Designing a minibinder against AnfO

The target was AnfO, an accessory protein of the iron-only nitrogenase, from Enterobacterales; the sequence used may be a single domain.

Target sequence: MKIAVFVDERGITAPLGQSGYVNVFTREEGQWQSCQRIPFALSPTLTLSQIRQRTLSMLAELPHCRHFVASEIRGALLAWLDGMGLTMWKTSGRPEDFLDRIVVQIPPAPEPVTLLPQAFIMPAEGEGAFRVDLLAALQSGGAHTSKRLLMPFFEQQTFSSLEIRCDHLPKWFSALDPARFTWRVMPGGDGMLSVMVEPVR

Starting minibinder, 82 residues: SKLEDLEKRFEKALKKFQKYAEALRDDDEENSDVLYAKKRAALAEIADVEDEFDEYAKENGIDIEEFADFLYFEPKIMKEVQ

Predicted complex (target, then binder):
């Protein structure tokens, strides 16, 4: 598990956008180790679009982090971090003093899912292209959830694209690893959605 | 003024974003799609206002600090470390 912490030059957790760096921590053999440091500062001369672009560029260097810590995140910066699927934590002090407390508050990983019925995920036009009617699949059996239908496919199947017909985007999609998958939502006709999922190369 | 209109749109978009982000934190899966769609629309409006502000500011010699009061909007969607 990797946790990103924005810190000042002294290594103390700081407000995002001040002079400092994003320090990424991983837990190895019961101890927290810094595995990445990304300089990050915003200046008063930047436009709002430049602030957005710099923030998103910094976040693109964190493809395996789902947790981001700062003493304060304000305004649109918070929206951009949340839009990237990050869980944001507010605290102060040194990372070694709080990282364990954050870990105990993270929900456990979901239980392994059973194999999905193959009749619902079908080949589509194009090599490695698949499609699924998620609404029809969920309505066909009482034990199925969107996670149980889709997670084994994402974990086990090699694919170039998956088109998902659904009436809503599953809540857990915001937690998908952006280093492994990208997705976009389009109108799918008849008040439905079409969600296109592609693996990141 | 145009600046006041942009500030109102930005504040409104940020408040919508916060409302839906907080609702998603506490909601179950059955309601999540509508809330996600509304949150994404709020994110798109934030970006649109930022782009319009930058164009207006360039044309009128306005610094980002004149817009800064909305940069201090404190959202409630961060988790507190217990």
């Amino acid at each position: 598990m990797k946790i990103a912490v924005f810190v000042d030059e002294r290594g103390i957790t700081a407000p995002l956008g001040q002079s400092g760096y994003v320090n990424v921590f991983t837990r190895e053999e019961g101890q927290w180790q810094s595995c990445q440091r990304i300089p990050f500062a915003l200046s008063p001369t930047l436009t709002l679009s430049q602030i957005r672009q710099r923030t998103l560029s910094m976040l693109a260097e964190l493809p395996h982090c789902r947790h981001f810590v700062a003493s304060e995140i304000r305004g649109a910066l918070l929206a951009w971090l949340d839009g990237m699927g990050l869980t944001m934590w507010k605290t102060s002090g040194r990372p070694e003093d709080f990282l364990d407390r954050i870990v105990v508050q993270i929900p456990p990983a979901p239980e392994p899912v059973t194999l999905l019925p193959q009749a619902f995920i079908m080949p589509a036009e194009g090599e490695g292209a698949f499609r699924v009617d998620l609404l029809a699949a969920l309505q066909s059996g009482g034990a199925h959830t969107s996670k149980r239908l889709l997670m084994p496919f994402f974990e086990q199947q090699t694919f170039s694209s998956l088109e998902i017909r659904c009436d809503h985007l599953p809540k857990w999609f915001s937690a998908l690893d952006p280093a492994r998958f990208t997705w976009r939502v389009m109108p799918g006709g008849d008040g439905m959605l079409s969600v296109m999922v592609e693996p990141v190369r | 003024s145009k600046l006041e209109d942009l500030e109102k749109r930005f504040e409104k978009a940020l408040k919508k974003f916060q409302k839906y982000a907080e609702a998603l934190r506490d909601d179950d899966e059955e309601n999540s799609d509508v809330l996600y769609a509304k949150k994404r629309a709020a994110l798109a409006e934030i970006a649109d206002v930022e782009d319009e502000f930058d164009e207006y500011a360039k044309e009128n010699g306005i610094d980002i600090e004149e817009f800064a009061d909305f940069l201090y909007f404190e959202p409630k969607i961060m988790k507190e470390v217990q």

The site spanned the target's P44–T47 loop, the helix bearing L48 and R52, the G75–G83 helix, the T87–T91 strand and the helix bearing R101. Each candidate carried several substitutions and was compared with the reference, the best design up to that point. All structures and binding changes here were computational predictions, not observations.

1. The first candidate combined R25Q, A47E and Q82Y. Binder R25 had grazed target K171, A47 had rested against R52 and W80, and Q82 had contacted R101 and Q105. The result was a large predicted loss, with no reliable binding arrangement. Glutamate may have fitted poorly in alanine's small space, but no single cause could be established.

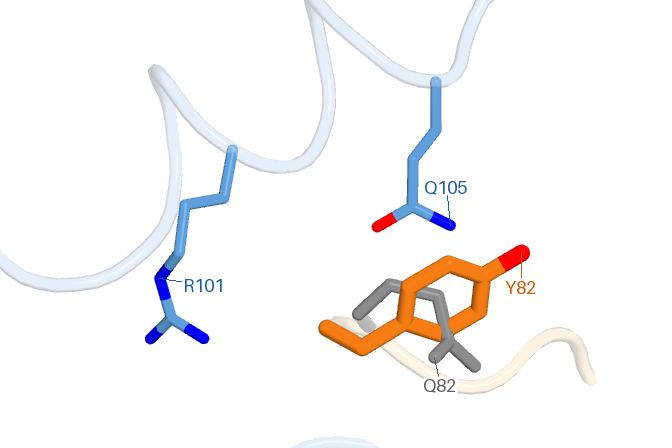
Q82Y near target R101 and Q105, with the old side chain gray, the new one orange and target residues blue. Dashes in these pictures mark polar contacts in a single prediction; the text counts only contacts that most of the models share.

2. Next came D28I, K39M, E80D and V81P. Binder K39 had formed a salt bridge with target D82, and V81 had touched W89, T91, R101 and I102; D28 and E80 made little or no contact. The set was predicted to weaken binding greatly. The binder shifted, and P81 kept most of valine's partners but lost R101. Uncharged M39 gave up the salt bridge, a plausible contributor.

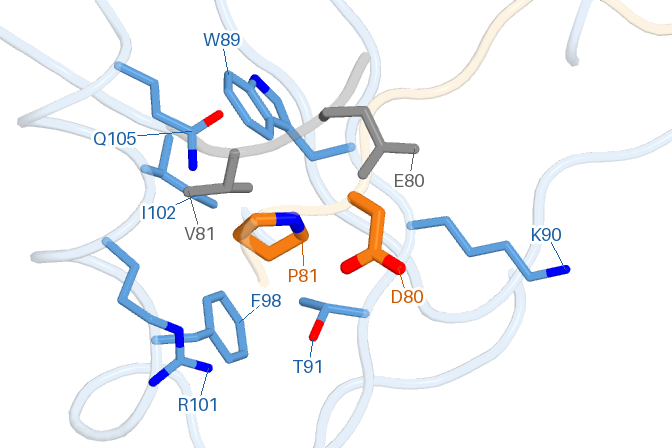
V81P and E80D beside target W89, K90, T91 and R101.

3. R40I changed a binder residue without a stable partner, while A47W enlarged the alanine facing target R52 and W80. By the model, this candidate was much less likely to bind. Yet W47 additionally reached target L56 and L116, and I40 met P117 and P152. The contacts did not explain the result, and showed that touching more of the target need not improve a design.

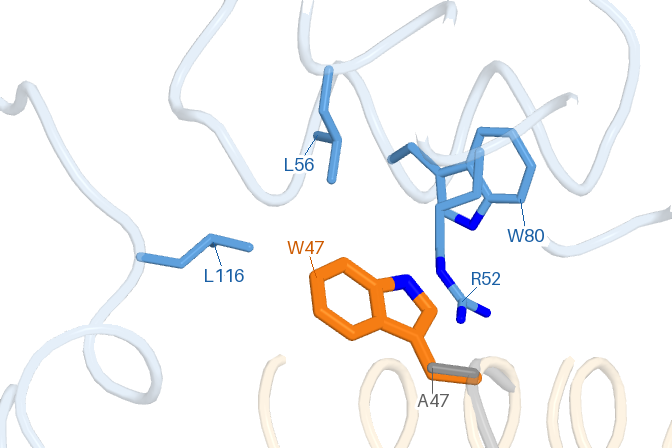
A47W among target R52, L56, W80 and L116.

4. D54H, I64Y, I77L and K79R were tried together. Binder D54 had hydrogen-bonded to target T47 and the backbone of L48 and S49. I64 had touched L48, I77 had met L78, D82 and M88, and K79 had paired with the target strand. They were expected to hurt badly, and no dependable complex emerged. Aspartate is well suited to capping exposed backbone NH groups at the start of a helix, so its removal was one suspect.

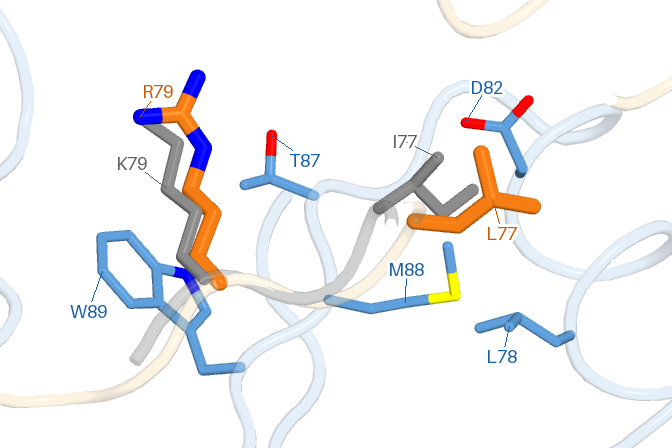
K79R and I77L near target L78, M88 and W89.

5. This candidate carried E50L, E65R and E80Q. Binder E50 had lain against target L48 and W80 while forming a salt bridge with R52; the other two glutamates only brushed the target. A large loss was predicted, and the binder could not be placed with confidence. Leucine could offer greasy contact but no charge for R52, which may have mattered.

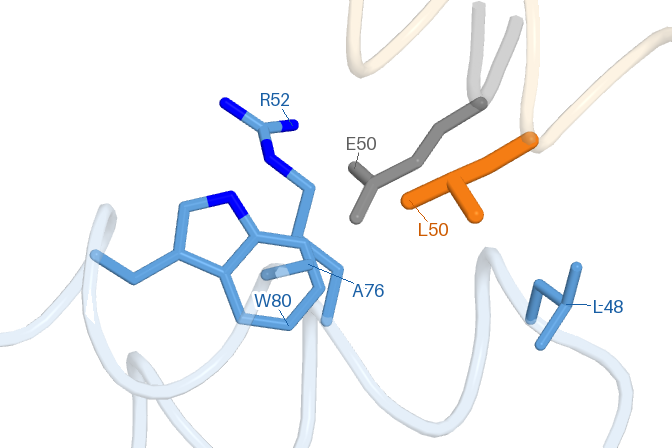
E50L near target L48, R52 and W80.

6. F17Y, A68H and P75L followed. Binder F17 had touched target L78, A79 and D82, P75 had touched L78, and A68 had no lasting contact. The trio was predicted to strengthen binding and became the reference. Y17 hydrogen-bonded to target D82 and the backbone of A79 and G83. H68 reached P44 and I51 and bonded to the L46 backbone, while L75 covered G75, L78 and A79. Rings bearing polar groups probably suited these exposed backbone atoms, though credit could not be divided.

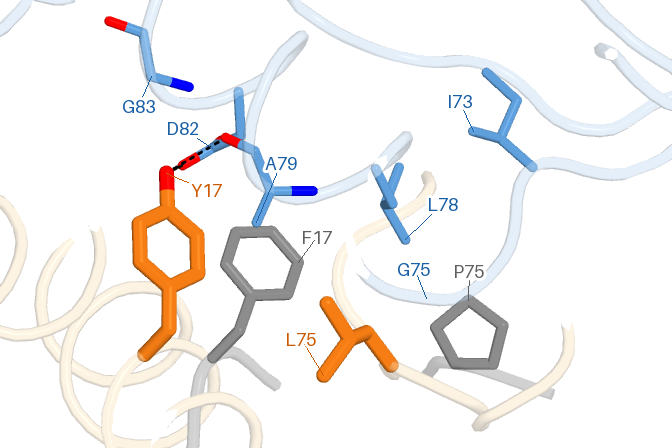
F17Y and P75L along target G75, L78, A79, D82 and G83.

7. R40Q, L71A and V81P were then made. Binder R40 was still unpartnered, L71 had touched target I51 and bonded to G75 through its backbone, and V81 had sat between W89 and I102. Predicted binding was essentially unchanged, so the reference stayed. A71 lost leucine's contacts, while P81 retained W89, T91 and I102. Proline thus appeared tolerable here, suggesting that it was not the sole problem in candidate 2.

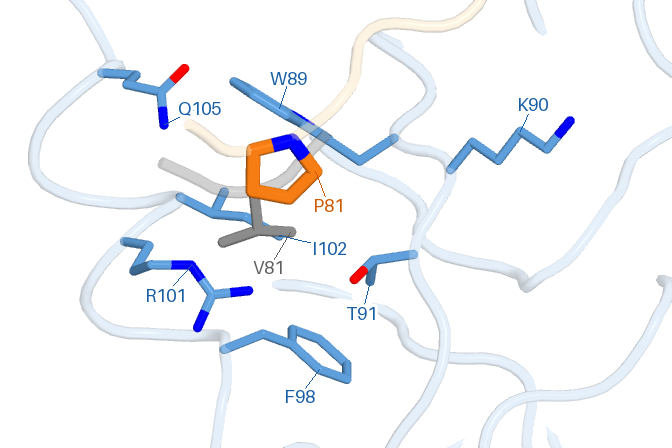
V81P against target W89, T91 and I102.

8. The next set was R40K, A47V, D54E and F70Y. Binder R40 and F70 had stood clear of the target, A47 had faced R52 and W80, and D54 had capped the L48–S49 backbone. These conservative-looking substitutions brought a large predicted loss and no trustworthy placement. Glutamate's extra carbon may have spoiled the cap despite preserving charge, or valine may have crowded position 47.

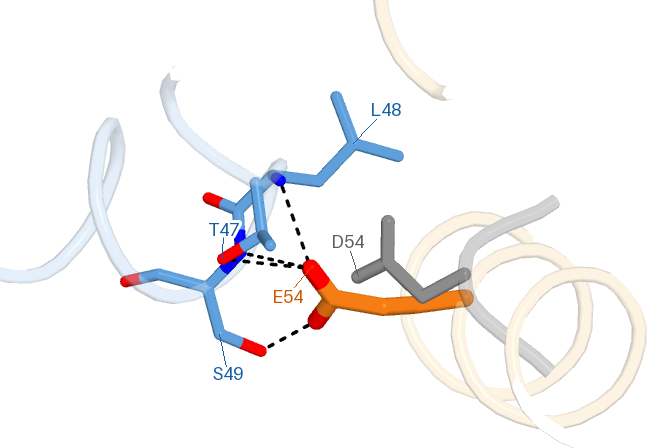
D54E beside target T47, L48 and S49.

9. I46V, D54N and F73L altered binder residues that had, respectively, touched target W80, capped the L48 helix and bonded to the G75 backbone. Binding was predicted to weaken sharply. L73 kept its bond, but N54 bonded only to L48. V46 scarcely reached W80, and binder L43 and A47 also lost that tryptophan. An incomplete cap and poorer coverage of W80 were both plausible causes.

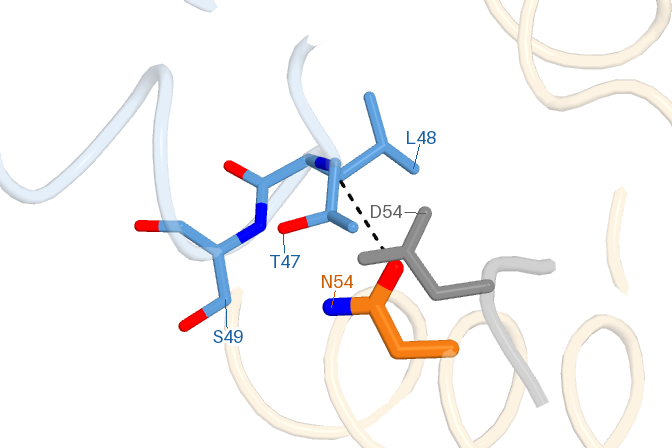
D54N beside target T47, L48 and S49.

10. D33Y, E50L and I77P came next. Binder D33 had no regular partner, E50 had engaged target L48, R52 and W80, and I77 had lain on L78, D82 and M88. The model made this candidate far less likely to bind and found no convincing complex. E50L's recurrence with different companions strengthened the case for an acid facing R52, although proline could also have distorted the binder's loop.

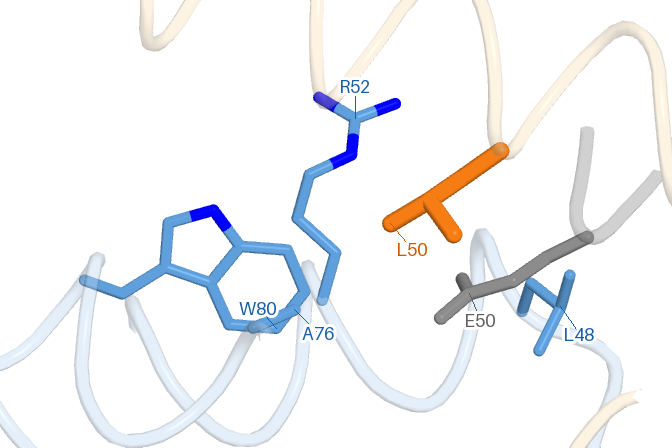
E50L with target L48, R52, A76 and W80.

11. A47G removed the binder methyl group facing target R52 and W80, and F53Y added a hydroxyl to a ring touching L48. The pair was expected neither to help nor to hurt, and was not kept. G47 lost the side-chain contacts but made a backbone hydrogen bond with R52, while Y53 stayed on L48. Position 47 seemed to accept shrinking more readily than enlargement.

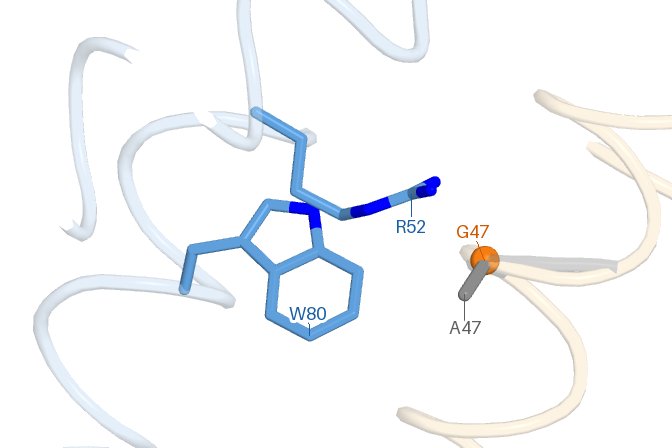
A47G next to target R52 and W80.

12. A37V changed a binder position away from the target, and K39R replaced the lysine paired with target D82. There was no appreciable predicted gain or loss, and the reference stood. V37 remained out of contact and R39 preserved the salt bridge, suggesting that either positive side chain could serve.

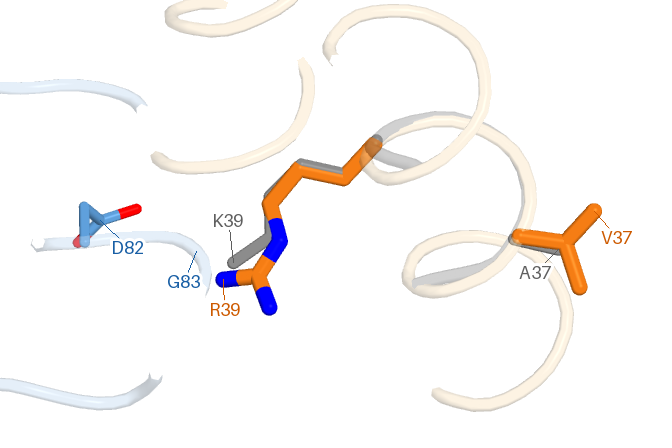
K39R and A37V with target D82 and G83.

13. I64N, F67L, F73V and I77F were introduced together. Binder I64 had touched target T45 and T47, F67 had skimmed L48, F73 had bonded to the G75 backbone, and I77 had met L78, D82 and M88. A predicted gain made this the new reference. N64 hydrogen-bonded to the T45 backbone, binder E65 gained a backbone bond with P44, and L67 settled against L48. V73 and F77 kept their predecessors' partners. A closer fit along the target's loop was a likely explanation, though no substitution was tested alone.

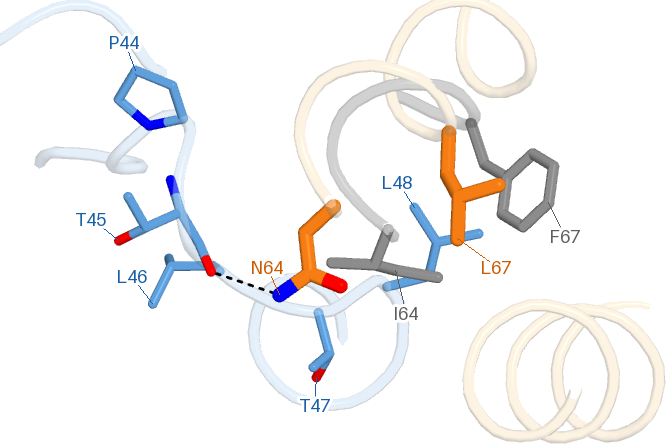
I64N and F67L along target P44 to L48.

14. K8R and F10Y lay in the binder's first helix, where K8 had no persistent contact and F10 only grazed target A76. They were expected to help, and both were carried into the reference. R8 still had no partner and Y10 still only grazed A76, so the contacts left the improvement unexplained.

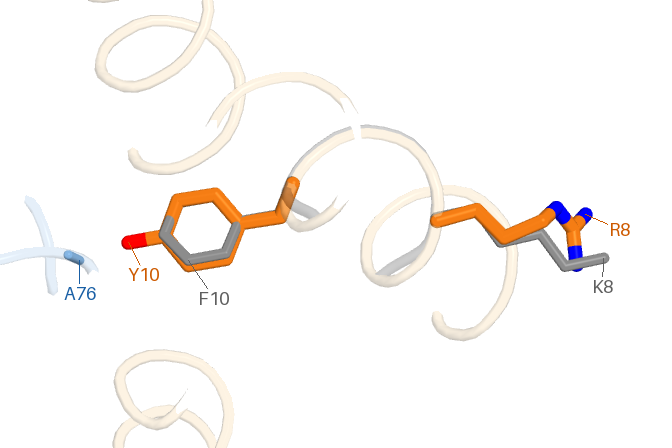
F10Y and K8R with target A76.

15. This candidate combined Y10L, Y17L, L43I and V81E. Binder Y10 had brushed target A76, Y17 had bonded to D82 and G83, L43 had covered A79 and W80, and V81 had touched W89, T91, R101 and I102. The predicted loss was large. L10 lost contact, L17 made no hydrogen bonds and I43 left A79. E81 gained a salt bridge with R101 but abandoned W89 and I102. The new charge pair apparently could not offset these losses.

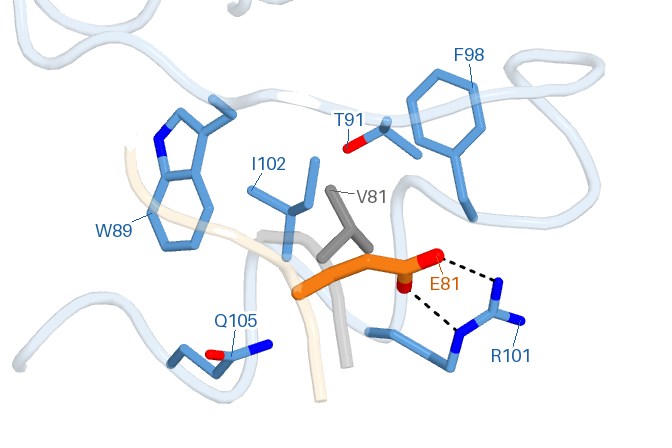
V81E among target W89, T91, R101 and I102.

16. R25I, E50D, K79N and Q82D followed. Binder R25 had skimmed target D82, E50 had met L48 and R52, K79 had lain over T87 and W89, and Q82 had touched Q105. The set was predicted to weaken binding. D50 kept the salt bridge and N79 kept the backbone pairing with M88 and K90, but N79 lost T87, and binder Y17 lost its bond to G83. Shorter side chains may have fitted less well even where the main bonds survived.

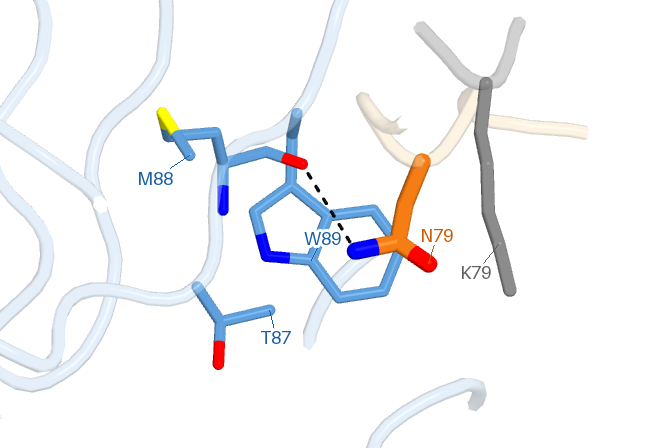
K79N along target T87, M88 and W89.

17. F53Y, L71I, L75A and V81Y changed binder residues that had touched, respectively, target L48; L48 and R74; G75 and L78; and the patch around W89 and I102. They were expected to hurt severely. The binder moved, I71 lost its backbone bonds with G75 and A76, A75 left L78, and Y81 touched only W89 and K90. Because F53Y had been tolerated earlier, the other three substitutions were likelier causes.

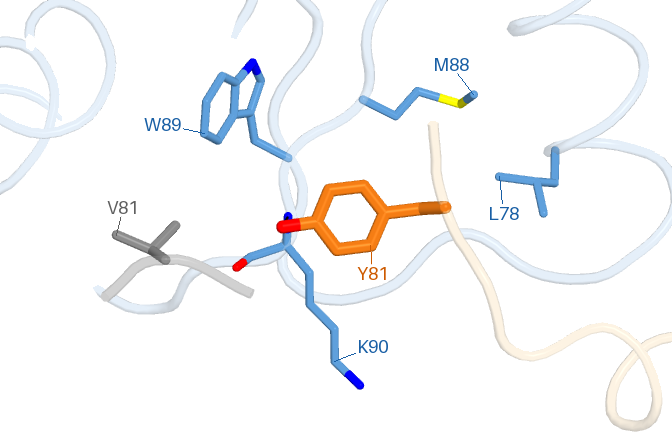
V81Y near target M88, W89 and K90.

18. Y17M, A47V and F53N replaced the binder residues bonding to target D82 and G83, facing R52 and W80, and touching L48. By the model, this candidate was less likely to bind. M17 stayed on A79 and D82 without hydrogen bonds, V47 added P123 but lost the backbone bond with R52, and N53 still touched L48. The missing bonds, or a polar amide against leucine, may have been responsible.

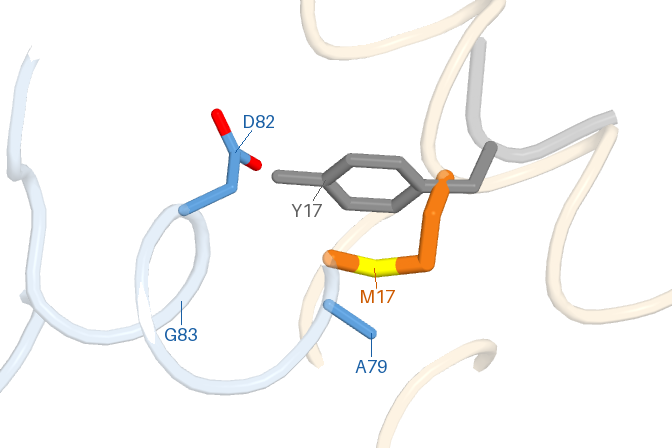
Y17M beside target A79, D82 and G83.

Candidate 14 was the best design overall, with a large predicted gain over the start and a confidently modelled interface. It carried K8R, F10Y, F17Y, I64N, F67L, A68H, F73V, P75L and I77F.

Final sequence: SKLEDLERRYEKALKKYQKYAEALRDDDEENSDVLYAKKRAALAEIADVEDEFDEYAKENGIDNEELHDFLYVELKFMKEVQ

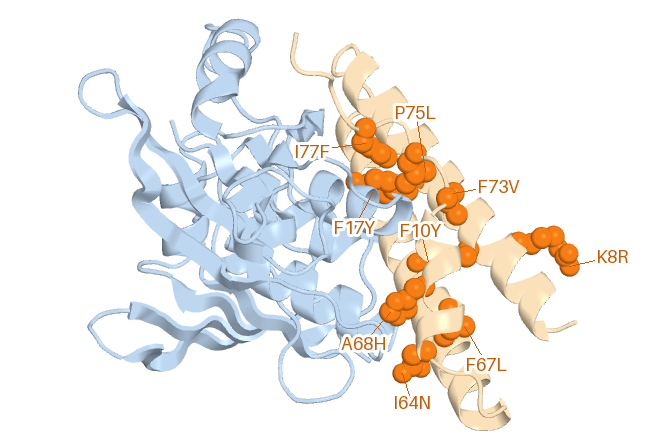
The final complex, with the target pale blue, the binder pale orange and side chains that differ from the start as orange spheres.

The predictions favored hydrophobic coverage framed by well-placed polar groups, though combined substitutions left individual contributions uncertain. On the polar side, they favored binder D54 capping the target's L48 helix, E50 and D51 facing R52, N64 and H68 bonding to the target's loop backbone, and Y17 reaching D82 and G83. On the hydrophobic side, they favored binder L43 and I46 on target W80, F53, L67 and L71 around L48, and L75, F77 and M78 over L78. Binder K79 paired with the target strand, and valine, or perhaps proline, at 81 fitted between W89 and I102.

The predictions argued against enlarging binder position 47, replacing D54 even with close relatives, removing the charge at 50, giving up tyrosine at 17, and putting a charged or bulky residue at 81.